# Reading a minibinder's interface with a HesB/YadR/YfhF-family protein

The target is a HesB/YadR/YfhF-family protein from Micrococcales.

Target sequence: MLTLTENARTTVQDLHAQAGLPESGGLRIAVSPSQPGGLDLALVAEPAPGDAVLEAGSTKVFLEETASQVLADQELDADPAQAQTSFTVSPKG

Starting minibinder: SSAAMLDFFAALRRLYARAQRAESDEEIDEVERELDEVAREYKELVRDDPRARRMIENAVRIFKLLLRVLKERRRRQ

Here is the predicted structure of the unmutated complex.
Amino acid sequence: MLTLTENARTTVQDLHAQAGLPESGGLRIAVSPSQPGGLDLALVAEPAPGDAVLEAGSTKVFLEETASQVLADQELDADPAQAQTSFTVSPKG
Amino acid sequence: SSAAMLDFFAALRRLYARAQRAESDEEIDEVERELDEVAREYKELVRDDPRARRMIENAVRIFKLLLRVLKERRRRQ
Repeated sequence: MLTLTENARTTVQDLHAQAGLPESGGLRIAVSPSQPGGLDLALVAEPAPGDAVLEAGSTKVFLEETASQVLADQELDADPAQAQTSFTVSPKG
Repeated sequence: SSAAMLDFFAALRRLYARAQRAESDEEIDEVERELDEVAREYKELVRDDPRARRMIENAVRIFKLLLRVLKERRRRQ
């Protein structure tokens, strides 16, 4: 299962609050059909049917079925200091 | 350059379509070998652009994970 660093968890929590999402909302991650090897990230009010749901403190991360499998042994990180929010994916240590 | 990166992702889209149509593990292995060749070519084209090189490397790593998922799904069907 995908894991989040503390920075990623904090960043997703901040994005959730800034977007004013309902409690059922969170960050959704899917594989990109237009850029294979890329991921689509979106803030959503609720998971899509079949999404895997990860708890990230006061918010959630939703994984589209293929993304859930692709990211099973990966770690999501973020650098909140950048002017534009940036998420990265790397193997678990 | 942005033109090289657009071409790179166009090549990846074609490789992904082939992998989705694959009828054997060997066909997916062929896609992976071609992915490596394409990556080498485009990394050379952008050799003076460290950010573009990192983008290529990251995309290749995720693409390979995607290929492994496609292999597993084929085996289960």

Every structure and every change in binding described here is computed, and none is measured.

## Around the target's Pro36 and Gly37

Consider mutating the binder's tyrosine 16 to glycine. Is this predicted to raise, lower or preserve binding?

It lowers it. Tyr16, on the binder's first helix, rests against Pro36 in a target loop, which glycine hardly reaches. The binder's Arg13 also loses its packing on Pro36, and its Ala59 leaves the target's Gly37. Aromatic rings pair well with proline, so removing this one probably loosens the hold on the loop. The starting sequence remains the working design.

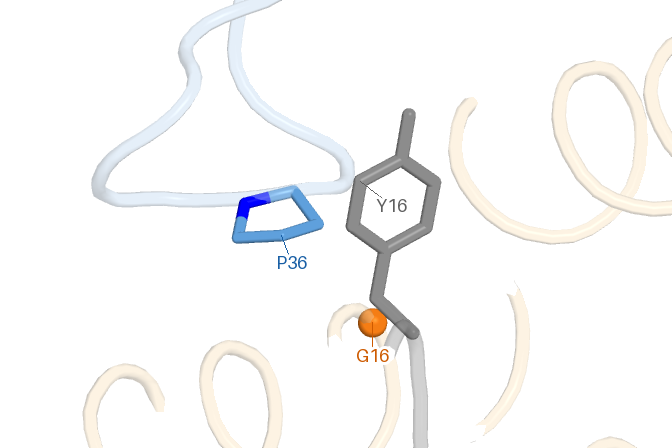
Tyrosine 16 to glycine beside the target's Pro36, with the old side chain in gray, the new one in orange and target residues in blue. Each close-up shows one of several predicted models, with close polar atoms joined by dashes; the description keeps to bonds found in a majority of the models.

Does the isoleucine 62 to histidine variant outperform the working design in predicted binding?

No, it underperforms by a wide margin and is dropped. Ile62, on the binder's third helix, lies against the target's Gly37 and Val89. With histidine, no reliable bound arrangement emerges. A flat, polar ring is presumably a poor substitute for branched hydrocarbon on this nonpolar patch.

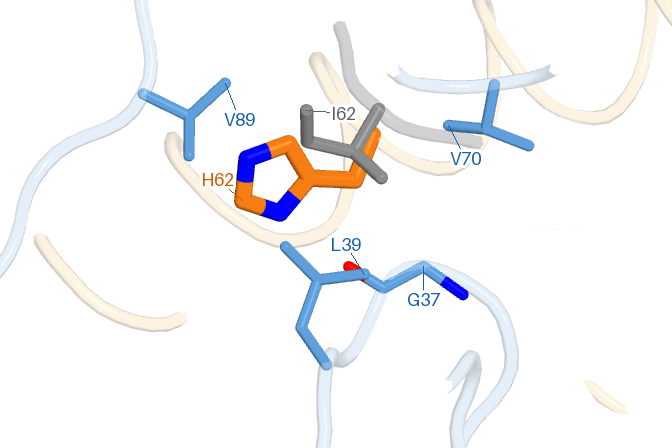
Isoleucine 62 to histidine, with the target's Gly37, Leu39, Val70 and Val89.

How does changing the binder's alanine 59 to serine affect predicted recognition of the target?

Recognition looks essentially the same. Both small residues sit on the third helix against the target's Gly37. Serine's hydroxyl finds no steady hydrogen-bond partner on the target, which may be why it adds nothing. The working design keeps alanine.

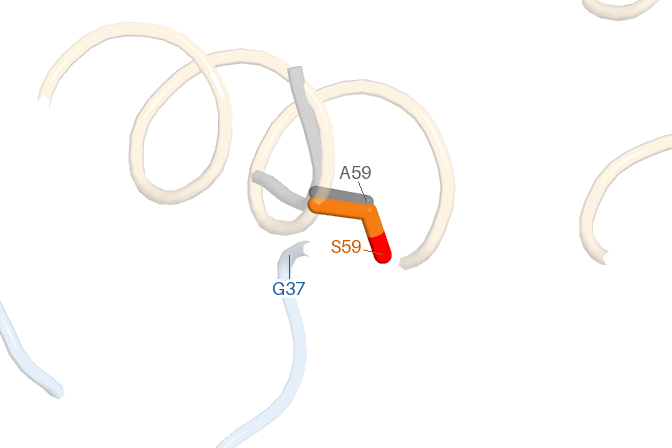
Alanine 59 to serine next to the target's Gly37.

## The third helix against the target's strands

Do two binder mutations together, aspartate 25 to glutamate and arginine 61 to histidine, strengthen predicted binding?

Yes, they strengthen it, and both enter the working design. Position 25, on the second helix, has no lasting contact with the target in either form. On the third helix, Arg61 hydrogen-bonds to the target's Gln74 and the backbone of its Val89. His61 keeps the Gln74 bond and trades the backbone bond for packing against Val89 and Pro91. The binder's Arg68 also gains a salt bridge to the target's Asp73.

A compact ring that both packs and hydrogen-bonds plausibly suits these strands. However, neither mutation is tested alone, so the gain belongs to the pair.

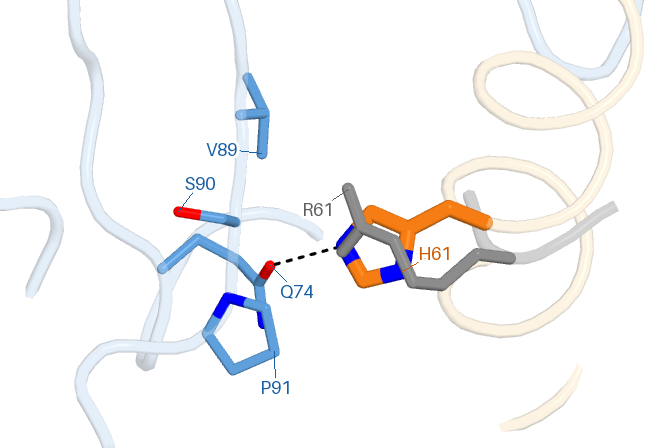
Arginine 61 to histidine among the target's Gln74, Val89, Ser90 and Pro91.

Consider taking the binder's histidine 61 to aspartate. Should modelled binding rise, fall or hold?

It falls steeply, and histidine stays. Asp61 keeps none of the ring's steady contacts with the target's Gln74, Val89 and Pro91. The binder's Ile62 also comes off Val89, and its Arg68 loses the salt bridge. Aspartate is probably too short and polar to cover this surface, and its negative charge may be unwelcome on an acidic target.

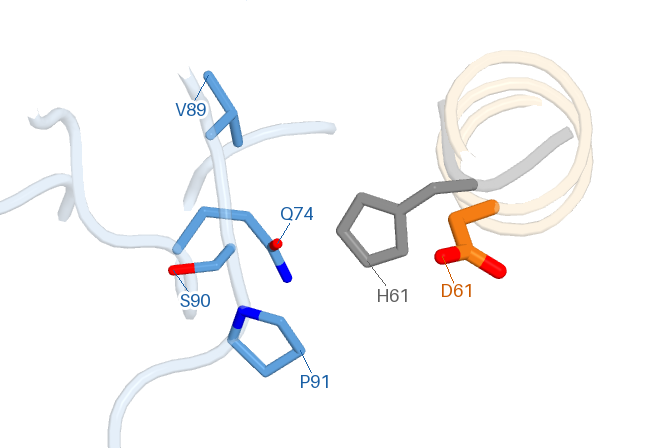
Histidine 61 to aspartate, with the target's Gln74, Val89, Ser90 and Pro91.

Is the isoleucine 62 to aspartate variant expected to bind better than the working design?

No, it does far worse and is set aside. The binder's Ile62 now touches the target's Leu39 as well as Gly37 and Val89, whereas the aspartate variant cannot be placed on the target with confidence. Burying a charge among nonpolar groups means stripping away its water with little in return. Together with the histidine result, this suggests that position 62 needs a hydrophobic side chain.

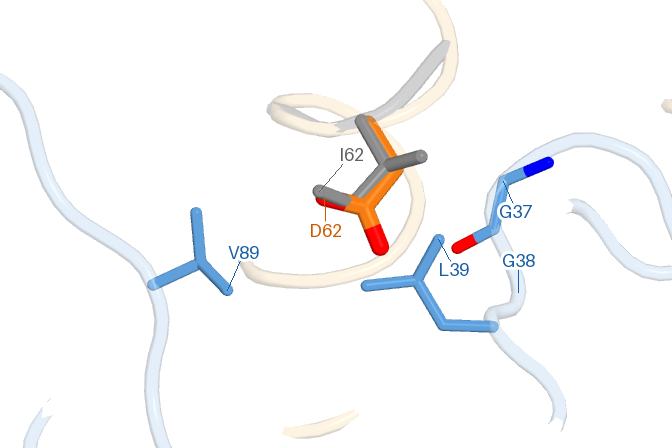
Isoleucine 62 to aspartate, overlaid on the working design's pose, with the target's Gly37, Gly38, Leu39 and Val89.

## The target's loops and short helix

What happens to predicted recognition when the binder's arginine 13 becomes valine and its arginine 68 becomes glutamine?

Recognition suffers, so both arginines stay. On the first helix, Arg13 hydrogen-bonds to the backbone of the target's Ser34 and leans on Pro36, while valine retains only the packing. On the third helix, neutral Gln68 gives up the salt bridge to the target's Asp73 and finds no steady replacement. Either lost polar link could matter, and this round cannot separate them.

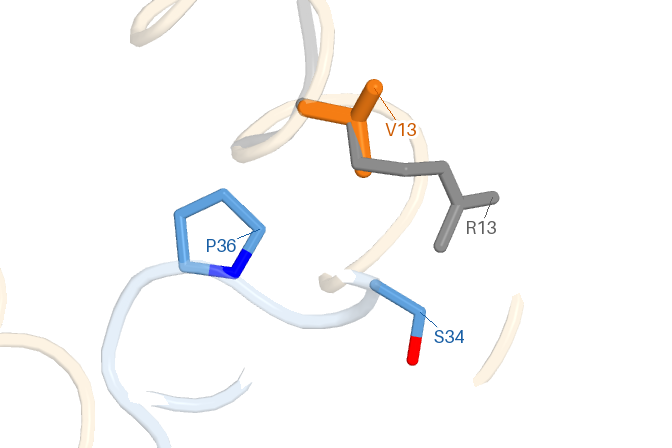
Arginine 13 to valine near the target's Ser34 and Pro36.

Does mutating the binder's leucine 66 to alanine strengthen computed binding?

No, binding gets much weaker, and the mutation is discarded. Leu66 extends from the third helix to the target's Val31, Pro36 and Val70, but alanine only grazes Val70. The binder's Arg13 and Tyr16 slip off Pro36, and its Ala59 leaves Gly37. New contacts, from the binder's Phe9, Tyr16 and Ile62 to the target's Pro36, Pro33 and Gly38 respectively, do not compensate. The likely cause is a gap where a large hydrophobic side chain joins the target's loop to its helix.

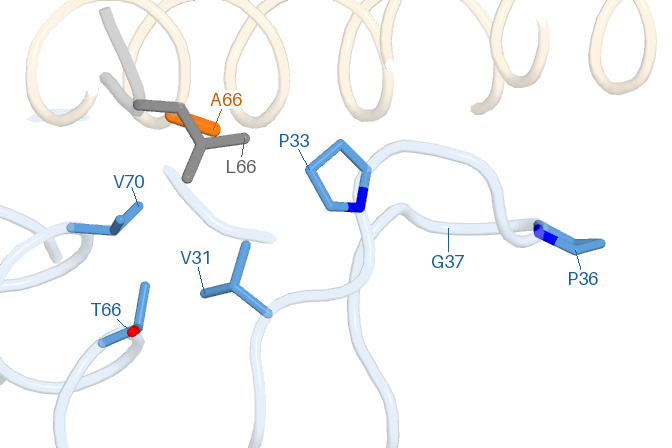
Leucine 66 to alanine, with the target's Val31, Pro33, Pro36, Gly37, Thr66 and Val70.

Consider phenylalanine 63 to lysine together with valine 69 to alanine, both on the binder's third helix. Is binding predicted to go up, go down or stay level?

It goes down sharply, and neither mutation is kept. Phe63 packs against the target's Pro36, whereas lysine hydrogen-bonds to the backbone of Pro33. Val69 covers Gln69 and Val70 on the target's helix, whereas alanine just brushes Val70.

The binder shifts: its Phe9 moves from the target's Gln35 to Pro36, its Tyr16 moves from Pro36 to Pro33, its Arg13 leaves Pro36, and its Asn58 meets the target's Thr88. The new contacts apparently cannot replace the lost hydrophobic packing, though each mutation's share is unknown.

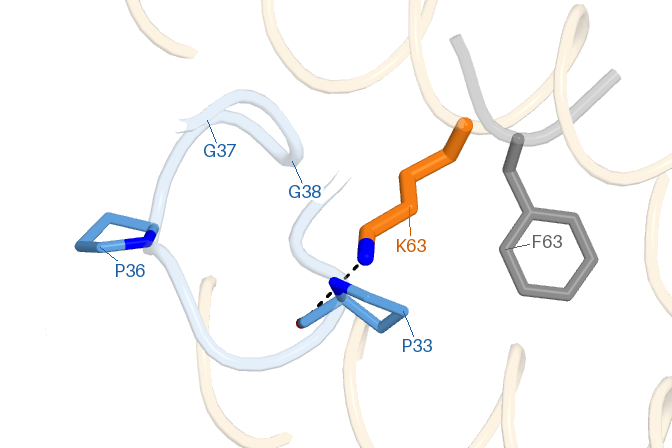
Phenylalanine 63 to lysine beside the target's Pro33, Pro36, Gly37 and Gly38.

## Beside the target's Gln74

Does the leucine 65 to arginine variant beat the working design in modelled binding?

No, it underperforms, and leucine stays. Leu65, on the binder's third helix, nestles against the target's Val70 and Gln74. Arginine preserves that packing and adds hydrogen bonds to the backbone of the target's Val70 and Ala72. However, the binder's Ile62 loses the target's Leu39, and the bridge from its Arg68 to Asp73 disappears. The longer, charged side chain seems to cost its neighbours more than its own bonds are worth.

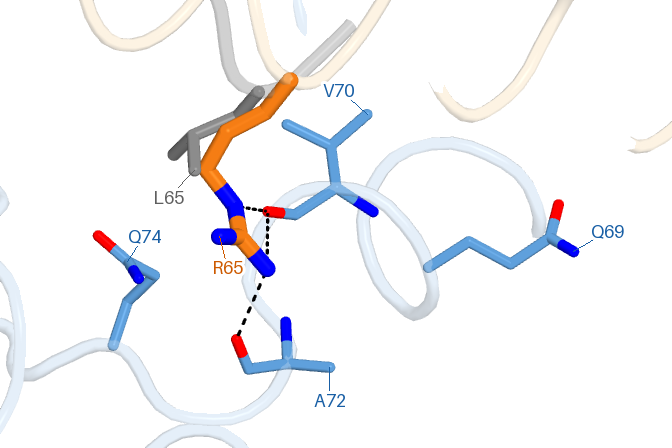
Leucine 65 to arginine, with the target's Gln69, Val70, Ala72 and Gln74.

How is recognition expected to respond when the binder's histidine 61 becomes tryptophan?

It suffers badly, so histidine is retained. Tryptophan still hydrogen-bonds to the target's Gln74 and packs against both Gln74 and Pro91. It loses the contact with Val89, though, and the binder's Arg68 parts from the target's Asp73. The Gln74 bond alone appears insufficient, and the bulkier ring may keep the helix from seating closely.

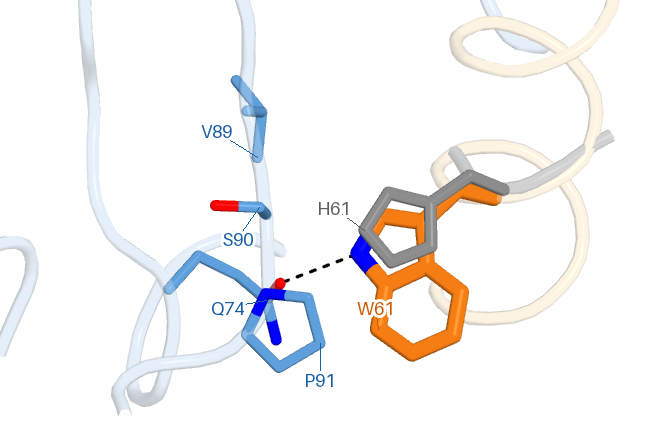
Histidine 61 to tryptophan among the target's Gln74, Val89, Ser90 and Pro91.

Does changing the binder's leucine 65 to tyrosine strengthen predicted binding?

No, binding gets far weaker, and tyrosine is not adopted. The binder docks in a different way, with Tyr65 against the target's Gly37 instead of the Val70 and Gln74 that leucine touches. Since arginine also loses ground here, the space probably suits a medium-sized aliphatic side chain better than a larger one.

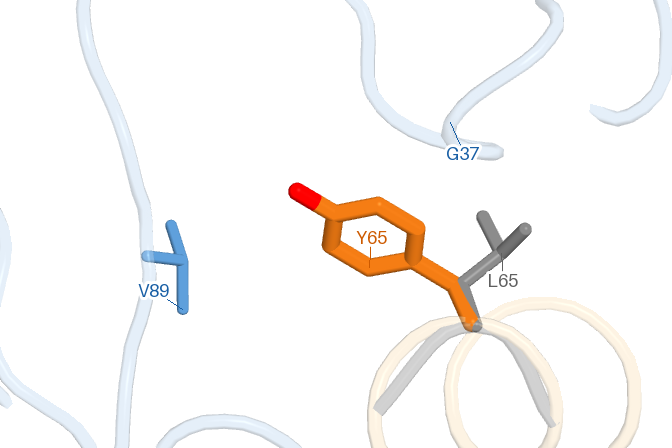
Leucine 65 to tyrosine, with the earlier binder overlaid on the variant's pose and the target's Gly37 and Val89 shown.

## Along the target's Pro36 loop

Consider phenylalanine 63 to isoleucine in the binder. Do the calculations show binding raised, lowered or preserved?

They show it greatly lowered, and phenylalanine stays. The Phe63 ring lies against the target's Pro36, and with isoleucine no dependable bound structure is found. Hydrophobicity alone appears not to be enough, so the ring's reach and flat face probably matter. This fits the earlier lysine result, although that variant carries a second mutation.

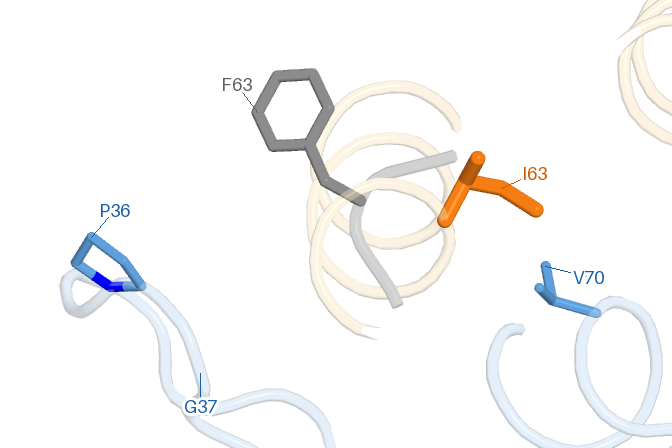
Phenylalanine 63 to isoleucine near the target's Pro36, Gly37 and Val70.

Is the leucine 66 to proline variant predicted to outperform the working design?

No, it falls far behind and is dropped. The binder's Leu66 reaches the target's Val31, Pro36 and Val70, while the proline variant has no trustworthy placement. Proline lacks leucine's reach and cannot donate the backbone hydrogen bond a helix needs, so it may also distort the helix that carries most of the interface.

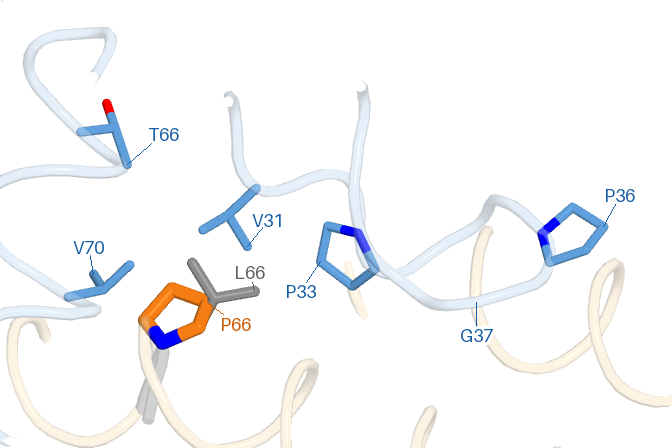
Leucine 66 to proline, with the target's Val31, Pro33, Pro36, Gly37, Thr66 and Val70.

What does mutating the binder's alanine 59 to arginine do to modelled recognition?

Recognition improves, and Arg59 joins the working design. Alanine touches only the target's Gly37, while arginine lies along Gly37 and Gly38. Glycines leave the backbone exposed, and a long side chain can plausibly cover it in a way that alanine and serine cannot. The positive charge may also suit the acidic target, although Arg59 forms no salt bridge with it.

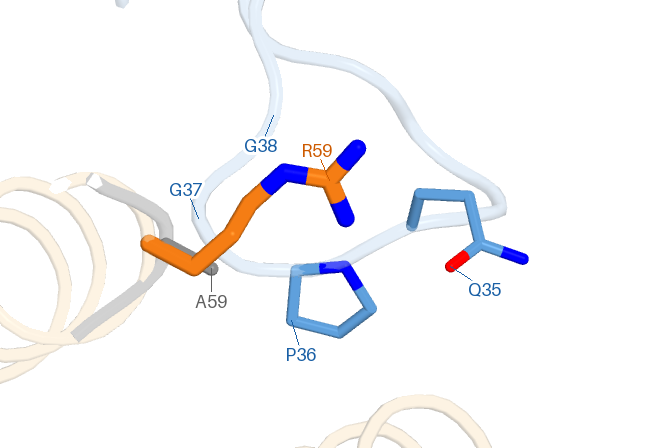
Alanine 59 to arginine alongside the target's Gln35, Pro36, Gly37 and Gly38.

Does replacing the binder's leucine 66 with methionine strengthen computed binding?

Yes, it strengthens binding, and the working design takes Met66. With Arg59 in place, Leu66 touches the target's Val31 and Val70, whereas methionine touches Pro36 and Val70. On the binder's first helix, Arg13 and the backbone of Phe9 both gain hydrogen bonds to the target's Gln35. Methionine's flexible chain probably supplies the hydrophobic reach that alanine and proline lack, while letting the loop settle against the binder.

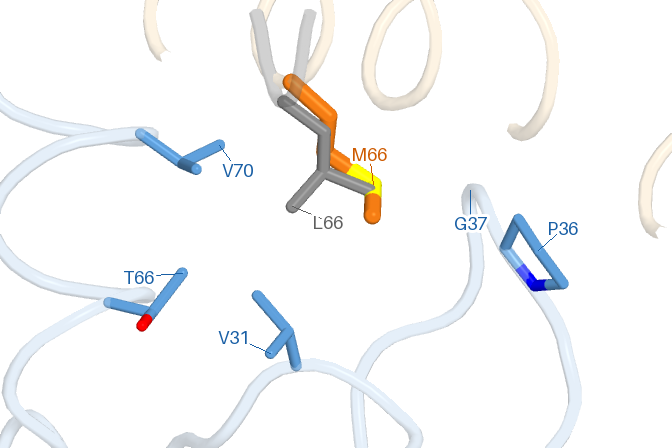
Leucine 66 to methionine among the target's Val31, Pro36, Gly37, Thr66 and Val70.

Consider the binder's leucine 12 to glycine. Is the expected binding higher, lower or unchanged?

It is lower, so leucine remains. Leu12, on the first helix, only skims the target's Gln35 and Pro36, and glycine still skims Pro36. That small difference explains little, but the binder's Phe9 and Arg13 both lose their hydrogen bonds to Gln35. Leucine may act indirectly, steadying a helix that glycine makes more flexible.

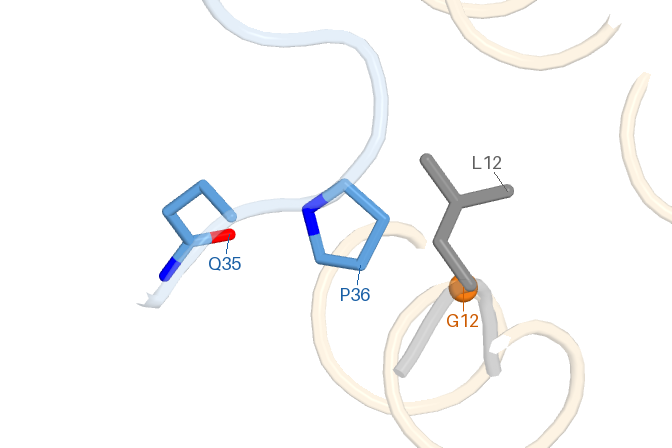
Leucine 12 to glycine near the target's Gln35 and Pro36.

Does the tyrosine 16 to phenylalanine variant outperform the working design in predicted binding?

No, they perform about alike, and Tyr16 is retained. Either binder ring rests on the target's Pro36. Set beside the loss with glycine, this suggests that the ring does the work and the hydroxyl is dispensable.

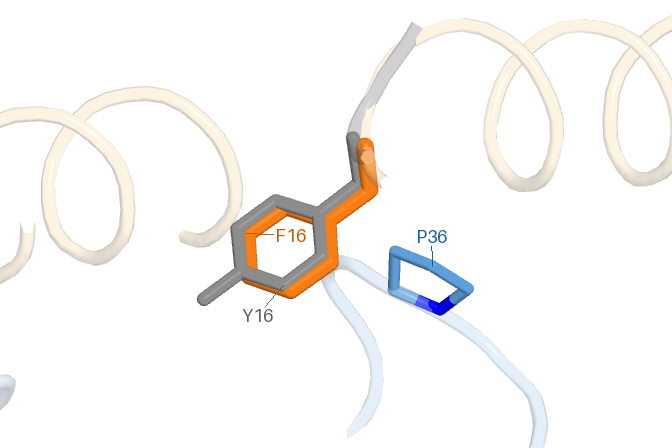
Tyrosine 16 to phenylalanine against the target's Pro36.

## The whole interface

The best design overall carries aspartate 25 to glutamate, alanine 59 to arginine, arginine 61 to histidine and leucine 66 to methionine. It is predicted to bind far better than the starting sequence, and its interface is modelled with confidence.

Final minibinder: SSAAMLDFFAALRRLYARAQRAESEEEIDEVERELDEVAREYKELVRDDPRARRMIENRVHIFKLMLRVLKERRRRQ

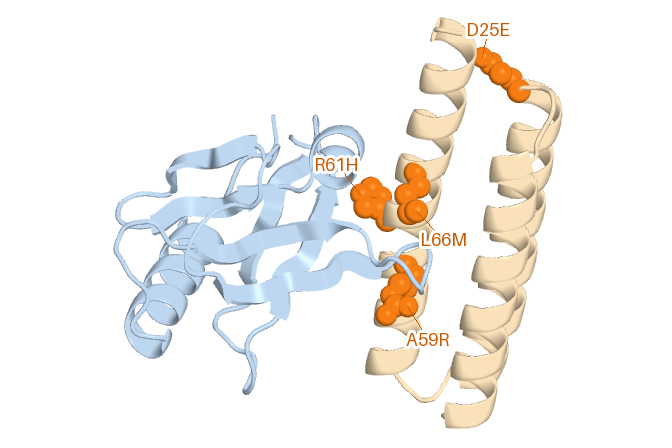
The final complex, with the target in pale blue, the binder in pale orange and side chains that differ from the start as orange spheres.

The predictions favor a binder that surrounds the target's Pro36 with aromatic rings at positions 16 and 63 and a long hydrophobic side chain at 66, where methionine does best among those tried. They also favor Ile62 against the target's Gly37, Leu39 and Val89, Leu65 against its Val70 and Gln74, and Arg59 along its Gly37 and Gly38. At binder position 61 they favor histidine, compact enough to pack on the target's Val89 and Pro91 while bonding to Gln74.

Around this core, the binder's Phe9 and Arg13 hydrogen-bond to the target's Gln35, apparently supported by Leu12. The binder's Arg68 pairs with the target's Asp73, and its Val69 and Arg73 meet the target's helix at Gln69. Arg13, Arg68 and Val69 are changed only in paired mutations, and Phe9 and Arg73 never, so their individual worth is less certain.

The predictions argue against polar or charged residues at binder position 62, aspartate or tryptophan at 61, larger side chains at 65, losing the ring at 63, alanine or proline at 66, and glycine at 12 or 16. Across the interface, they favor close-fitting packing over added hydrogen bonds that disturb it.